# Redesigning a nanobody against FlgA

The surface this nanobody covers is a stretch of beta strands bordered by loops and a short helix, with valines, leucines and alanines lying beside polar and charged side chains. It belongs to FlgA, the flagellar basal body P-ring formation chaperone of Brevundimonas sp.

Target sequence: GMSARRALRAGQAISLRDLTTPVVIARNDMVEVLYQDNGIELTITGRAQRQAAVGEVVQVMNLQSNRTIEAVAVAPGRALAGPAALAMRTP

Starting nanobody: QVQLVESGGALVQPGGSLRLSCAASGFTDPIYLMRWYRQAPGKEREWVAGMFVYSGKTSYEDSVKGRFTISRDDARNTVYLQMNSLKPEDTAVYYCNVISYRSYWGQGTQVTVSS

Computed backbone of the complex, before any changes:
């Protein structure tokens, strides 16, 4: 289906896709990540290490440092990081 | 120009209900998340509930699941927090938070749950 994690039944993908949250970040997409932690707020830009639907965790690699940060996908090209963002992730 | 105005905070007895409102105005960029936070005296501000605007999905902190409901009135650009079965530990200033291209915060509204 629209996510690699559900590639199990290609012939049946149409009904599962009708019920799934939209994928908004593709692997290698440039993603803007807003990090928030109790009064600290900053934005980083990085490259998504996997695809993600809204609410799913995606690792985003900071292009300058090559370090990754966990973020939660919220919209096309956009993710949120920090403790409260992780609490909102879907299982 | 961006404004978030919370209202609905009050003094209520345990077991009671309140509905908080957050009126959002002045946004010219897309809104991605609408959230409620709270801060009790002497504690750090904590996330309570949130809504992913793009999908409509909601999420809740464990202690409020089943008691609190976040919702949105698309026509009025207003976010609500319906709080049922209130407990003394829910006493806090409640803040509206909106994520667009950056984070925006309201002024807070006081909720007090006391006998």
């Amino acid at each position: 289906g629209m996510s690699a994690r559900r590639a199990l039944r290609a012939g049946q993908a149409i009904s599962l896709r009708d019920l799934t949250t939209p994928v908004v970040i593709a692997r290698n997409d440039m993603v803007e990540v807003l990090y928030q932690d109790n009064g600290i707020e900053l934005t980083i830009t990085g490259r998504a290490q996997r695809q993600a639907a809204v609410g799913e965790v995606v690792q985003v690699m900071n292009l300058q440092s090559n370090r990754t940060i966990e973020a939660v996908a919220v919209a096309p090209g956009r993710a949120l990081a920090g403790p409260a963002a992780l609490a909102m992730r879907t299982p | 120009q961006v404004q978030l105005v919370e209202s609905g905070g009050a003094l209520v007895q345990p077991g009671g209900s309140l509905r908080l409102s957050c009126a959002a105005s002045g946004f010219t960029d897309p809104i991605y998340l609408m959230r409620w936070y709270r801060q009790a005296p002497g504690k750090e501000r904590e996330w309570v509930a949130g809504m992913f605007v793009y999908s409509g999905k909601t999420s809740y902190e464990d202690s409020v699941k089943g008691r609190f409901t976040i919702s949105r009135d698309d026509a009025r650009n207003t976010v609500y927090l319906q709080m049922n079965s209130l407990k003394p530990e829910d006493t806090a200033v409640y803040y509206c938070n909106v994520i667009s291209y950056r984070s925006y915060w309201g002024q807070g509204t006081q909720v007090t749950v006391s006998s």

All structures and binding outcomes here are computed, not measured. Each design adds mutations to the running best, initially the starting nanobody, and is compared with it. CDR1, CDR2 and CDR3 are the nanobody's binding loops.

## Design 1: F52M and Y54M

In CDR2, F52 rests against target V54, G55, V72, V74 and M88, while Y54 meets target P22, V24 and P76. What happens when both become methionine?

Result: Predicted binding is greatly reduced. No reliable pose emerges. Flexible chains may substitute poorly for flat rings here, though neither mutation is tested alone.

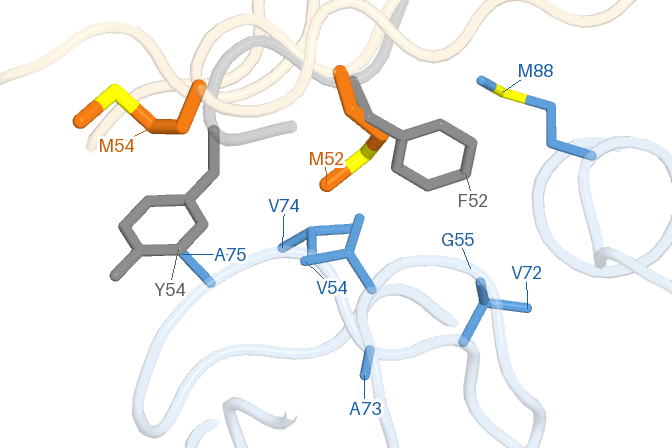
F52M and Y54M on the earlier pose, with old side chains gray, new ones orange, and target residues, including V54, V72, V74 and M88, blue. These views use one predicted model apiece and draw its polar contacts as dashes; some don't hold up in repeat predictions, and the text doesn't count them.

## Design 2: K57S and I99H

K57 in CDR2 grazes target T21 and T90, and I99 in CDR3 grazes target L34 and Q36. How do serine and histidine compare?

Result: The pair is predicted to weaken binding. H99 contacts target L34, Q36 and L80, hydrogen-bonding to Q36, while S57 only brushes target T21. Burying a polar ring or losing the lysine may cost more than these contacts return.

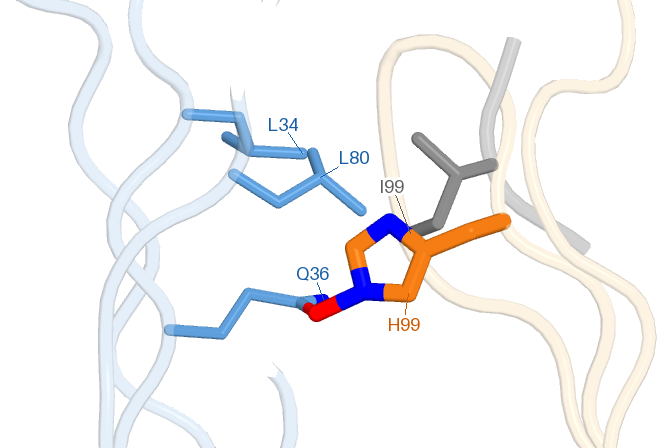
I99H beside target L34, Q36 and L80.

## Design 3: L33W

L33 in CDR1 sits against target V74, L80 and M88. How does this hydrophobic patch respond to tryptophan?

Result: Predicted affinity decreases sharply. The nanobody can no longer be placed with confidence, which suggests that the rigid double ring is too large for the space.

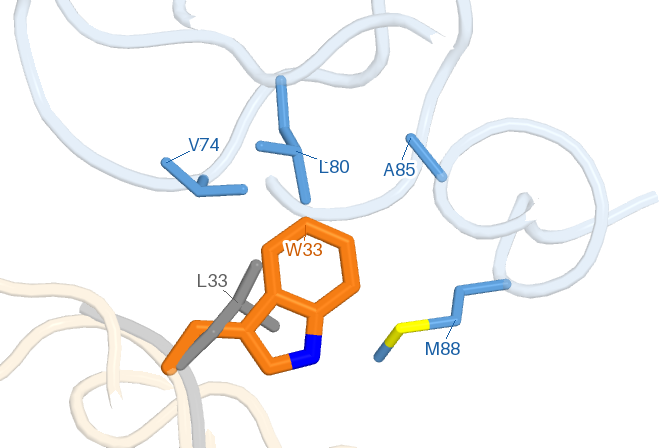
L33W on the earlier pose, with target V74, L80, A85 and M88.

## Design 4: S55I and K57A

In CDR2, S55 touches target V54, and K57 skims target T21 and T90. What do isoleucine and alanine change?

Result: This design is expected to be a weaker binder. I55 reaches target P22 as well as V54, while A57 makes no lasting contact. Both designs that remove K57 fare worse, hinting at a role for the lysine, but each carries a second mutation.

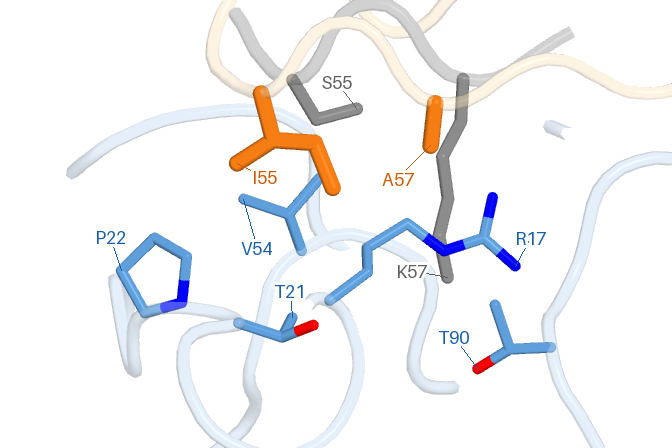
S55I and K57A near target T21, P22, V54 and T90.

## Design 5: M34I, R35I and S55T

In CDR1, M34 has no stable target contact and R35 leans on target M88. S55 in CDR2 meets target V54. What follows from two isoleucines and a threonine?

Result: Predicted binding is improved, and all three mutations enter the running best. I34 stays off the target, I35 meets target A84, and T55 grazes target V54. Binder Y37 and N97 gain hydrogen bonds to target Q36, and binder E44 reaches target N38. Meanwhile, binder Y32 leaves target R78, and S103 loses a backbone hydrogen bond with target E41. Removing a long, charged side chain beside the nonpolar helix may let the framework settle against FlgA, though no single mutation can be credited.

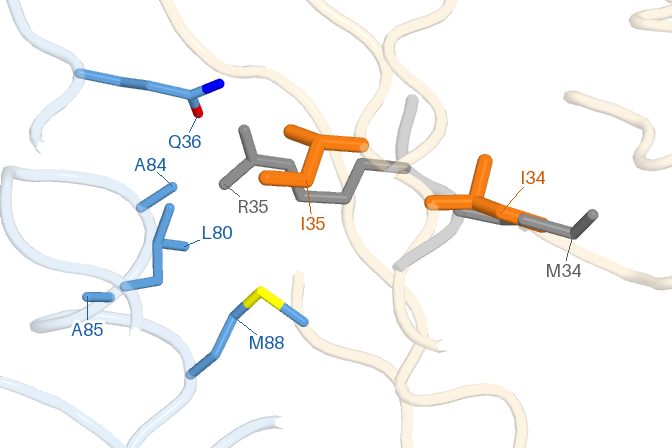
R35I and M34I with target Q36, L80, A84 and M88.

## Design 6: G50L

G50 in CDR2 lies just within reach of target M88. What does adding a leucine side chain do?

Result: The mutation is predicted to weaken binding severely. No dependable pose is found, plausibly because leucine crowds the target helix or neighbouring binder residues.

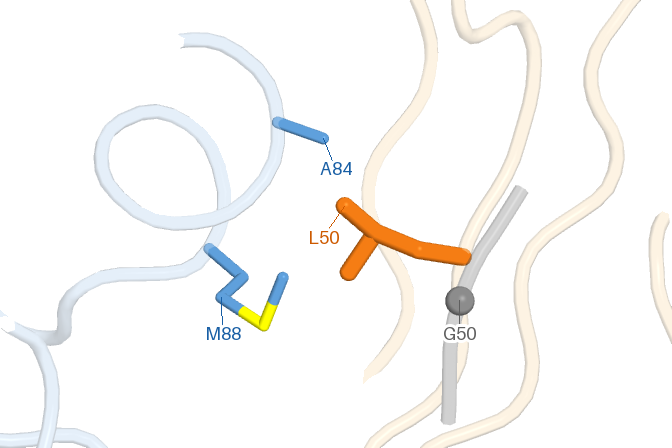
G50L with target A84 and M88.

## Design 7: Y54R and Y101R

In the running best, Y54 no longer holds a steady contact, while Y101 in CDR3 makes a backbone hydrogen bond with target R78. What if both become arginine?

Result: Predicted affinity increases, so both mutations are kept. R54 lies against target P22, R101 preserves the backbone bond, and binder S103 gains contact with target L34. The extra packing may explain the gain, but the two arginines' contributions cannot be separated.

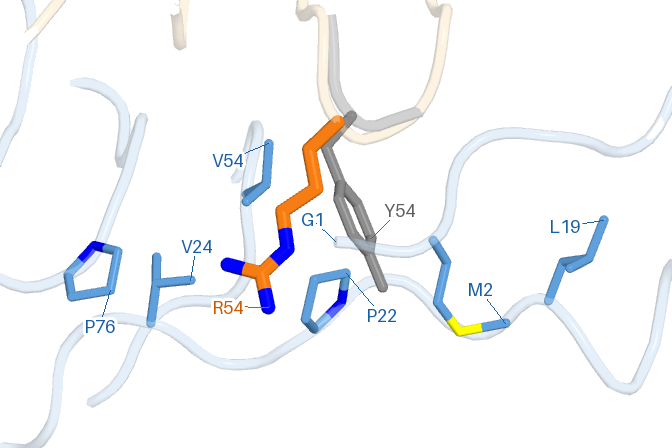
Y54R near target P22, V24, V54 and P76.

## Design 8: R54I and I99F

Binder R54 touches target P22, and I99 now rests on target L34. How do isoleucine and phenylalanine fare in their places?

Result: The design is expected to be a stronger binder and becomes the running best. I54 contacts target P22, V54 and A75, while F99 stays on target L34. Binder Y32 and W47 lose target V74 and P83, respectively. A branched hydrocarbon probably suits the nonpolar patch beside CDR2, although F99 may also contribute.

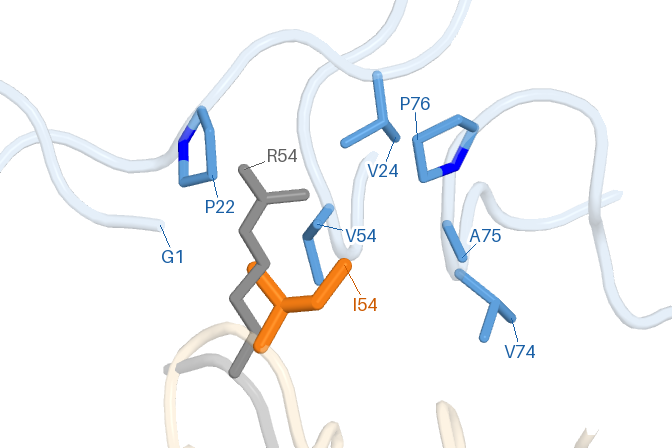
R54I among target P22, V24, V54 and A75.

## Design 9: I35P and T55P

Binder I35 now lightly brushes target Q36, L80 and A84, and T55 sits on target V54. What is the effect of proline at both positions?

Result: There is a large decrease in predicted affinity. P35 makes no lasting contact, and P55 only grazes target T21. Despite some new contacts elsewhere, binder Y37 loses its hydrogen bond to target Q36, and I54 leaves target V54 and A75. Proline restricts the backbone and lacks an amide hydrogen, so either mutation could displace its neighbours.

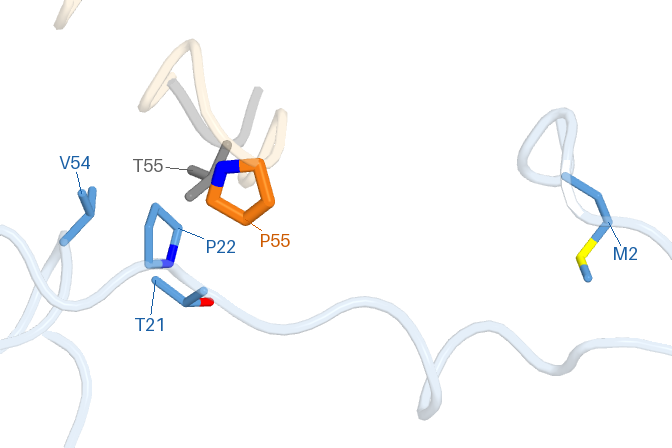
T55P with target T21, P22 and V54.

## Design 10: I54G, S100G and R101Y

Binder I54 covers target P22, V54 and A75. In CDR3, S100 skims target R78, and R101 skims target E32 and R78. What comes of two glycines and a return to tyrosine?

Result: Together they are predicted to weaken binding greatly. The pose shifts, with G54 off the target, G100 still grazing target R78 and Y101 lying against it. Lost hydrophobic contact and looser loops are plausible causes.

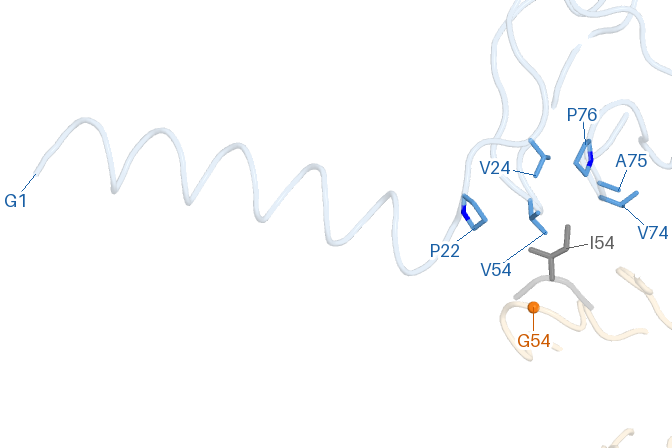
I54G with target P22, V54 and A75.

## Design 11: F99Y

Binder F99 lies on target L34. What difference does a hydroxyl on its ring make?

Result: Predicted binding is improved, and Y99 joins the running best. It keeps target L34, adds target R78 and hydrogen-bonds to target E32. Binder Y32 and W47 regain target R78 and P83, respectively. This lone mutation earns the credit, probably because the hydroxyl finds a carboxylate partner while the ring keeps its packing.

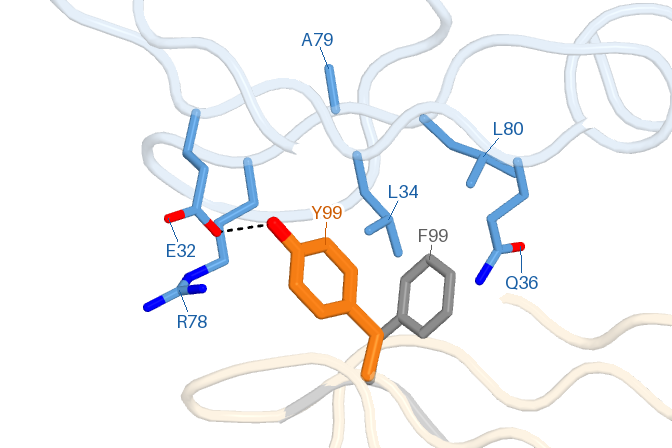
F99Y beside target E32, L34 and R78.

## Design 12: S103R

S103 in CDR3 touches target L34 and hydrogen-bonds to target E41. How does arginine behave near this acidic residue?

Result: The design is expected to be a much weaker binder. Instead of pairing with target E41, R103 lies across target L34, Q36 and L80 and hydrogen-bonds to Q36. Binder Y37 loses its hold on that glutamine, and L33 loses target V74. The long side chain seems to compete with existing interactions.

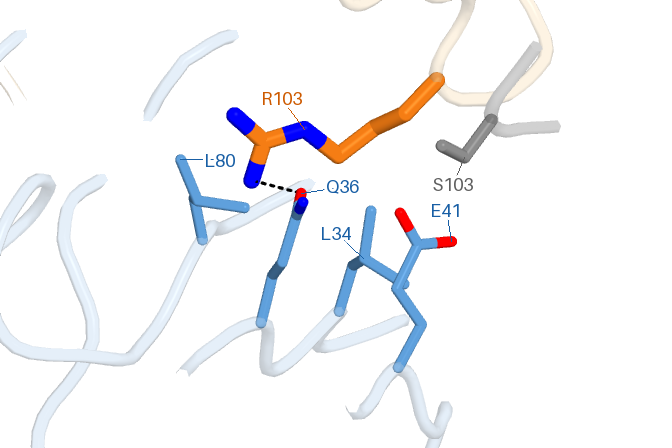
S103R with target L34, Q36, E41 and L80.

## Design 13: L33M and Y99L

Binder L33 contacts target V74, L80 and M88, while Y99 bonds to target E32 and touches L34 and R78. What happens with methionine and leucine?

Result: Predicted binding is essentially unchanged, and the running best stays. M33 keeps only target M88, and L99 meets target L34 and L80. Binder I35 and W47 also reach target M88, so new hydrophobic contacts may offset the losses, including the hydrogen bond.

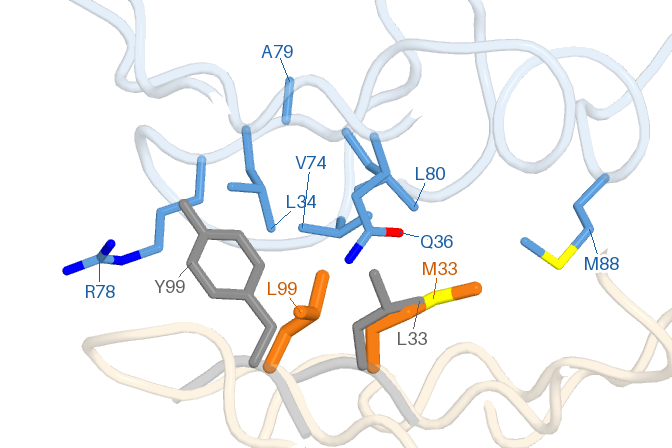
Y99L and L33M with target L34, V74, L80 and M88.

## Design 14: S100R and R101G

Binder S100 and R101 each make a backbone hydrogen bond with target R78. What if arginine moves one place earlier and glycine follows it?

Result: Predicted affinity decreases. R100 has no stable contact, and G101 merely brushes target E32 and R78. Both bonds disappear, perhaps because the new sequence changes the loop's shape.

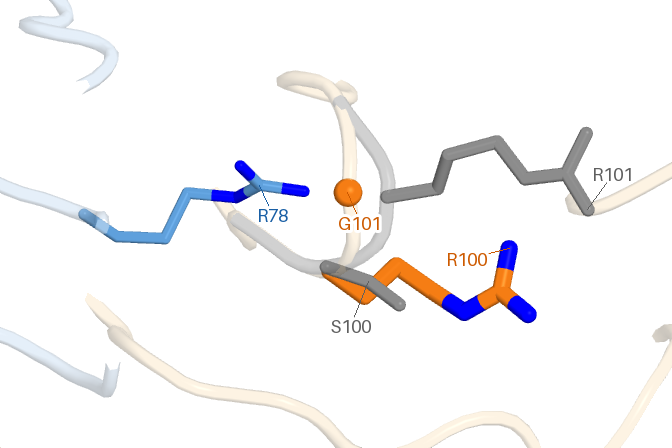
S100R and R101G near target R78.

## Design 15: I54P

Binder I54 now rests on target V54 and A75. How does proline, also nonpolar, compare?

Result: Predicted binding is sharply reduced. P54 retains only target V54, and CDR1 contacts rearrange, with binder Y32 trading target R78 for V74 and L33 trading target V74 for A85. Proline's short reach and constrained backbone probably disturb how both loops sit.

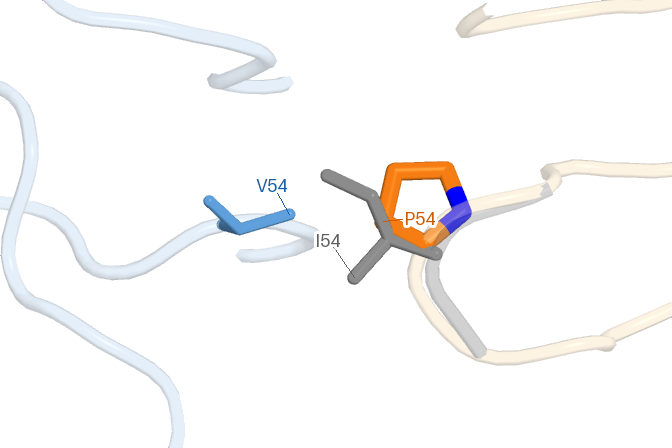
I54P beside target V54, with the old binder laid onto the new pose.

## Design 16: F52K and S103T

Binder F52 nestles among target V54, G55, V72, V74 and M88, while S103 touches target L34 and bonds to E41. What do lysine and threonine bring?

Result: A far weaker binder is expected. In a shifted pose, K52 only skims target M88 through P91, and T103 grazes target R78. The cost of burying a charge in the hydrophobic patch is a likely cause, though S103T may share the blame.

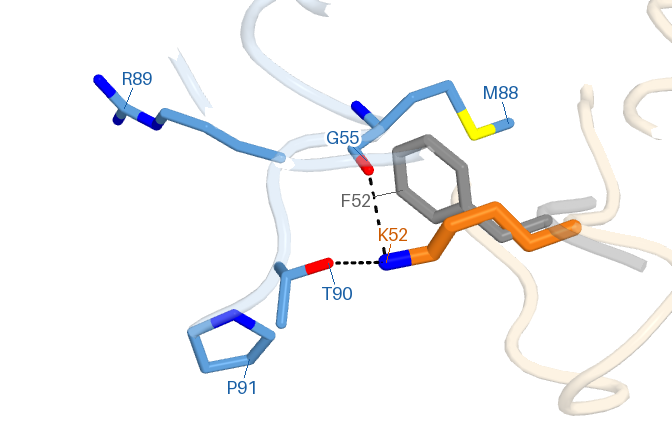
F52K with target G55 and M88 through P91, the old binder laid onto the new pose.

## Design 17: Y32V and L33M

In CDR1, Y32 meets target A75 and R78, and L33 meets target V74, L80 and M88. What changes with valine and methionine?

Result: Predicted affinity is about the same, so neither mutation is carried forward. V32 keeps target A75, and M33 keeps target M88. Neighbours may compensate, as binder Y99 reaches target V74, and I35 and W47 reach target M88.

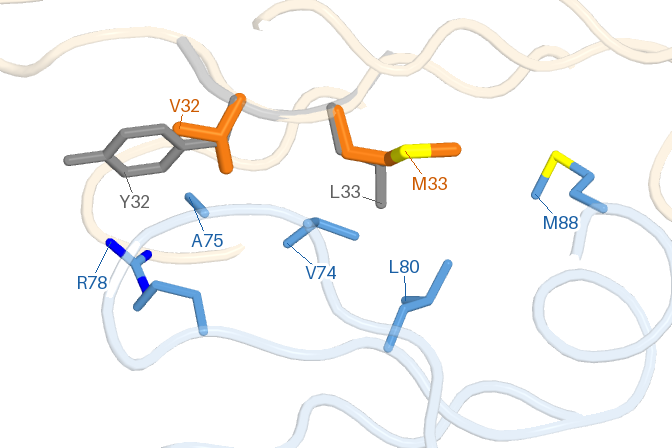
Y32V and L33M with target V74, A75, R78 and M88.

## The overall best

Design 11 is the overall best, with predicted binding far stronger than at the start. It carries M34I, R35I, Y54I, S55T, I99Y and Y101R.

Final sequence: QVQLVESGGALVQPGGSLRLSCAASGFTDPIYLIIWYRQAPGKEREWVAGMFVITGKTSYEDSVKGRFTISRDDARNTVYLQMNSLKPEDTAVYYCNVYSRRSYWGQGTQVTVSS

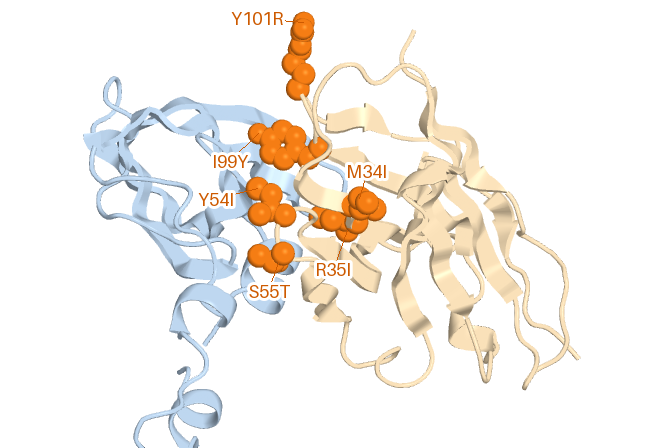
The final complex, with the target pale blue, the binder pale orange, and side chains that differ from the start as orange spheres.

## What FlgA wants from a binder

The predictions favor a hydrophobic centre with closely fitted side chains: aromatic F52 against target V54, V72, V74 and M88, leucine or methionine at binder position 33, and branched I54 over target V54 and A75. Beside the target helix they favor keeping binder W47 and tiny G50, with isoleucine at position 35 supported only as part of a group of mutations.

Around that centre, they favor well-placed hydrogen bonds: binder Y37 and N97 to target Q36, small S103 and W105 to target E41, and backbone bonds from S100 and R101 to target R78. At binder position 99, tyrosine covers target L34, reaches E32 and is preferred to phenylalanine, although leucine is tolerated alongside L33M.

The predictions disfavor tryptophan at binder position 33, leucine at 50, proline at 54 and arginine at 103. Combined mutations also argue, less directly, against replacing F52 or K57 and against adding prolines or glycines to the contact loops.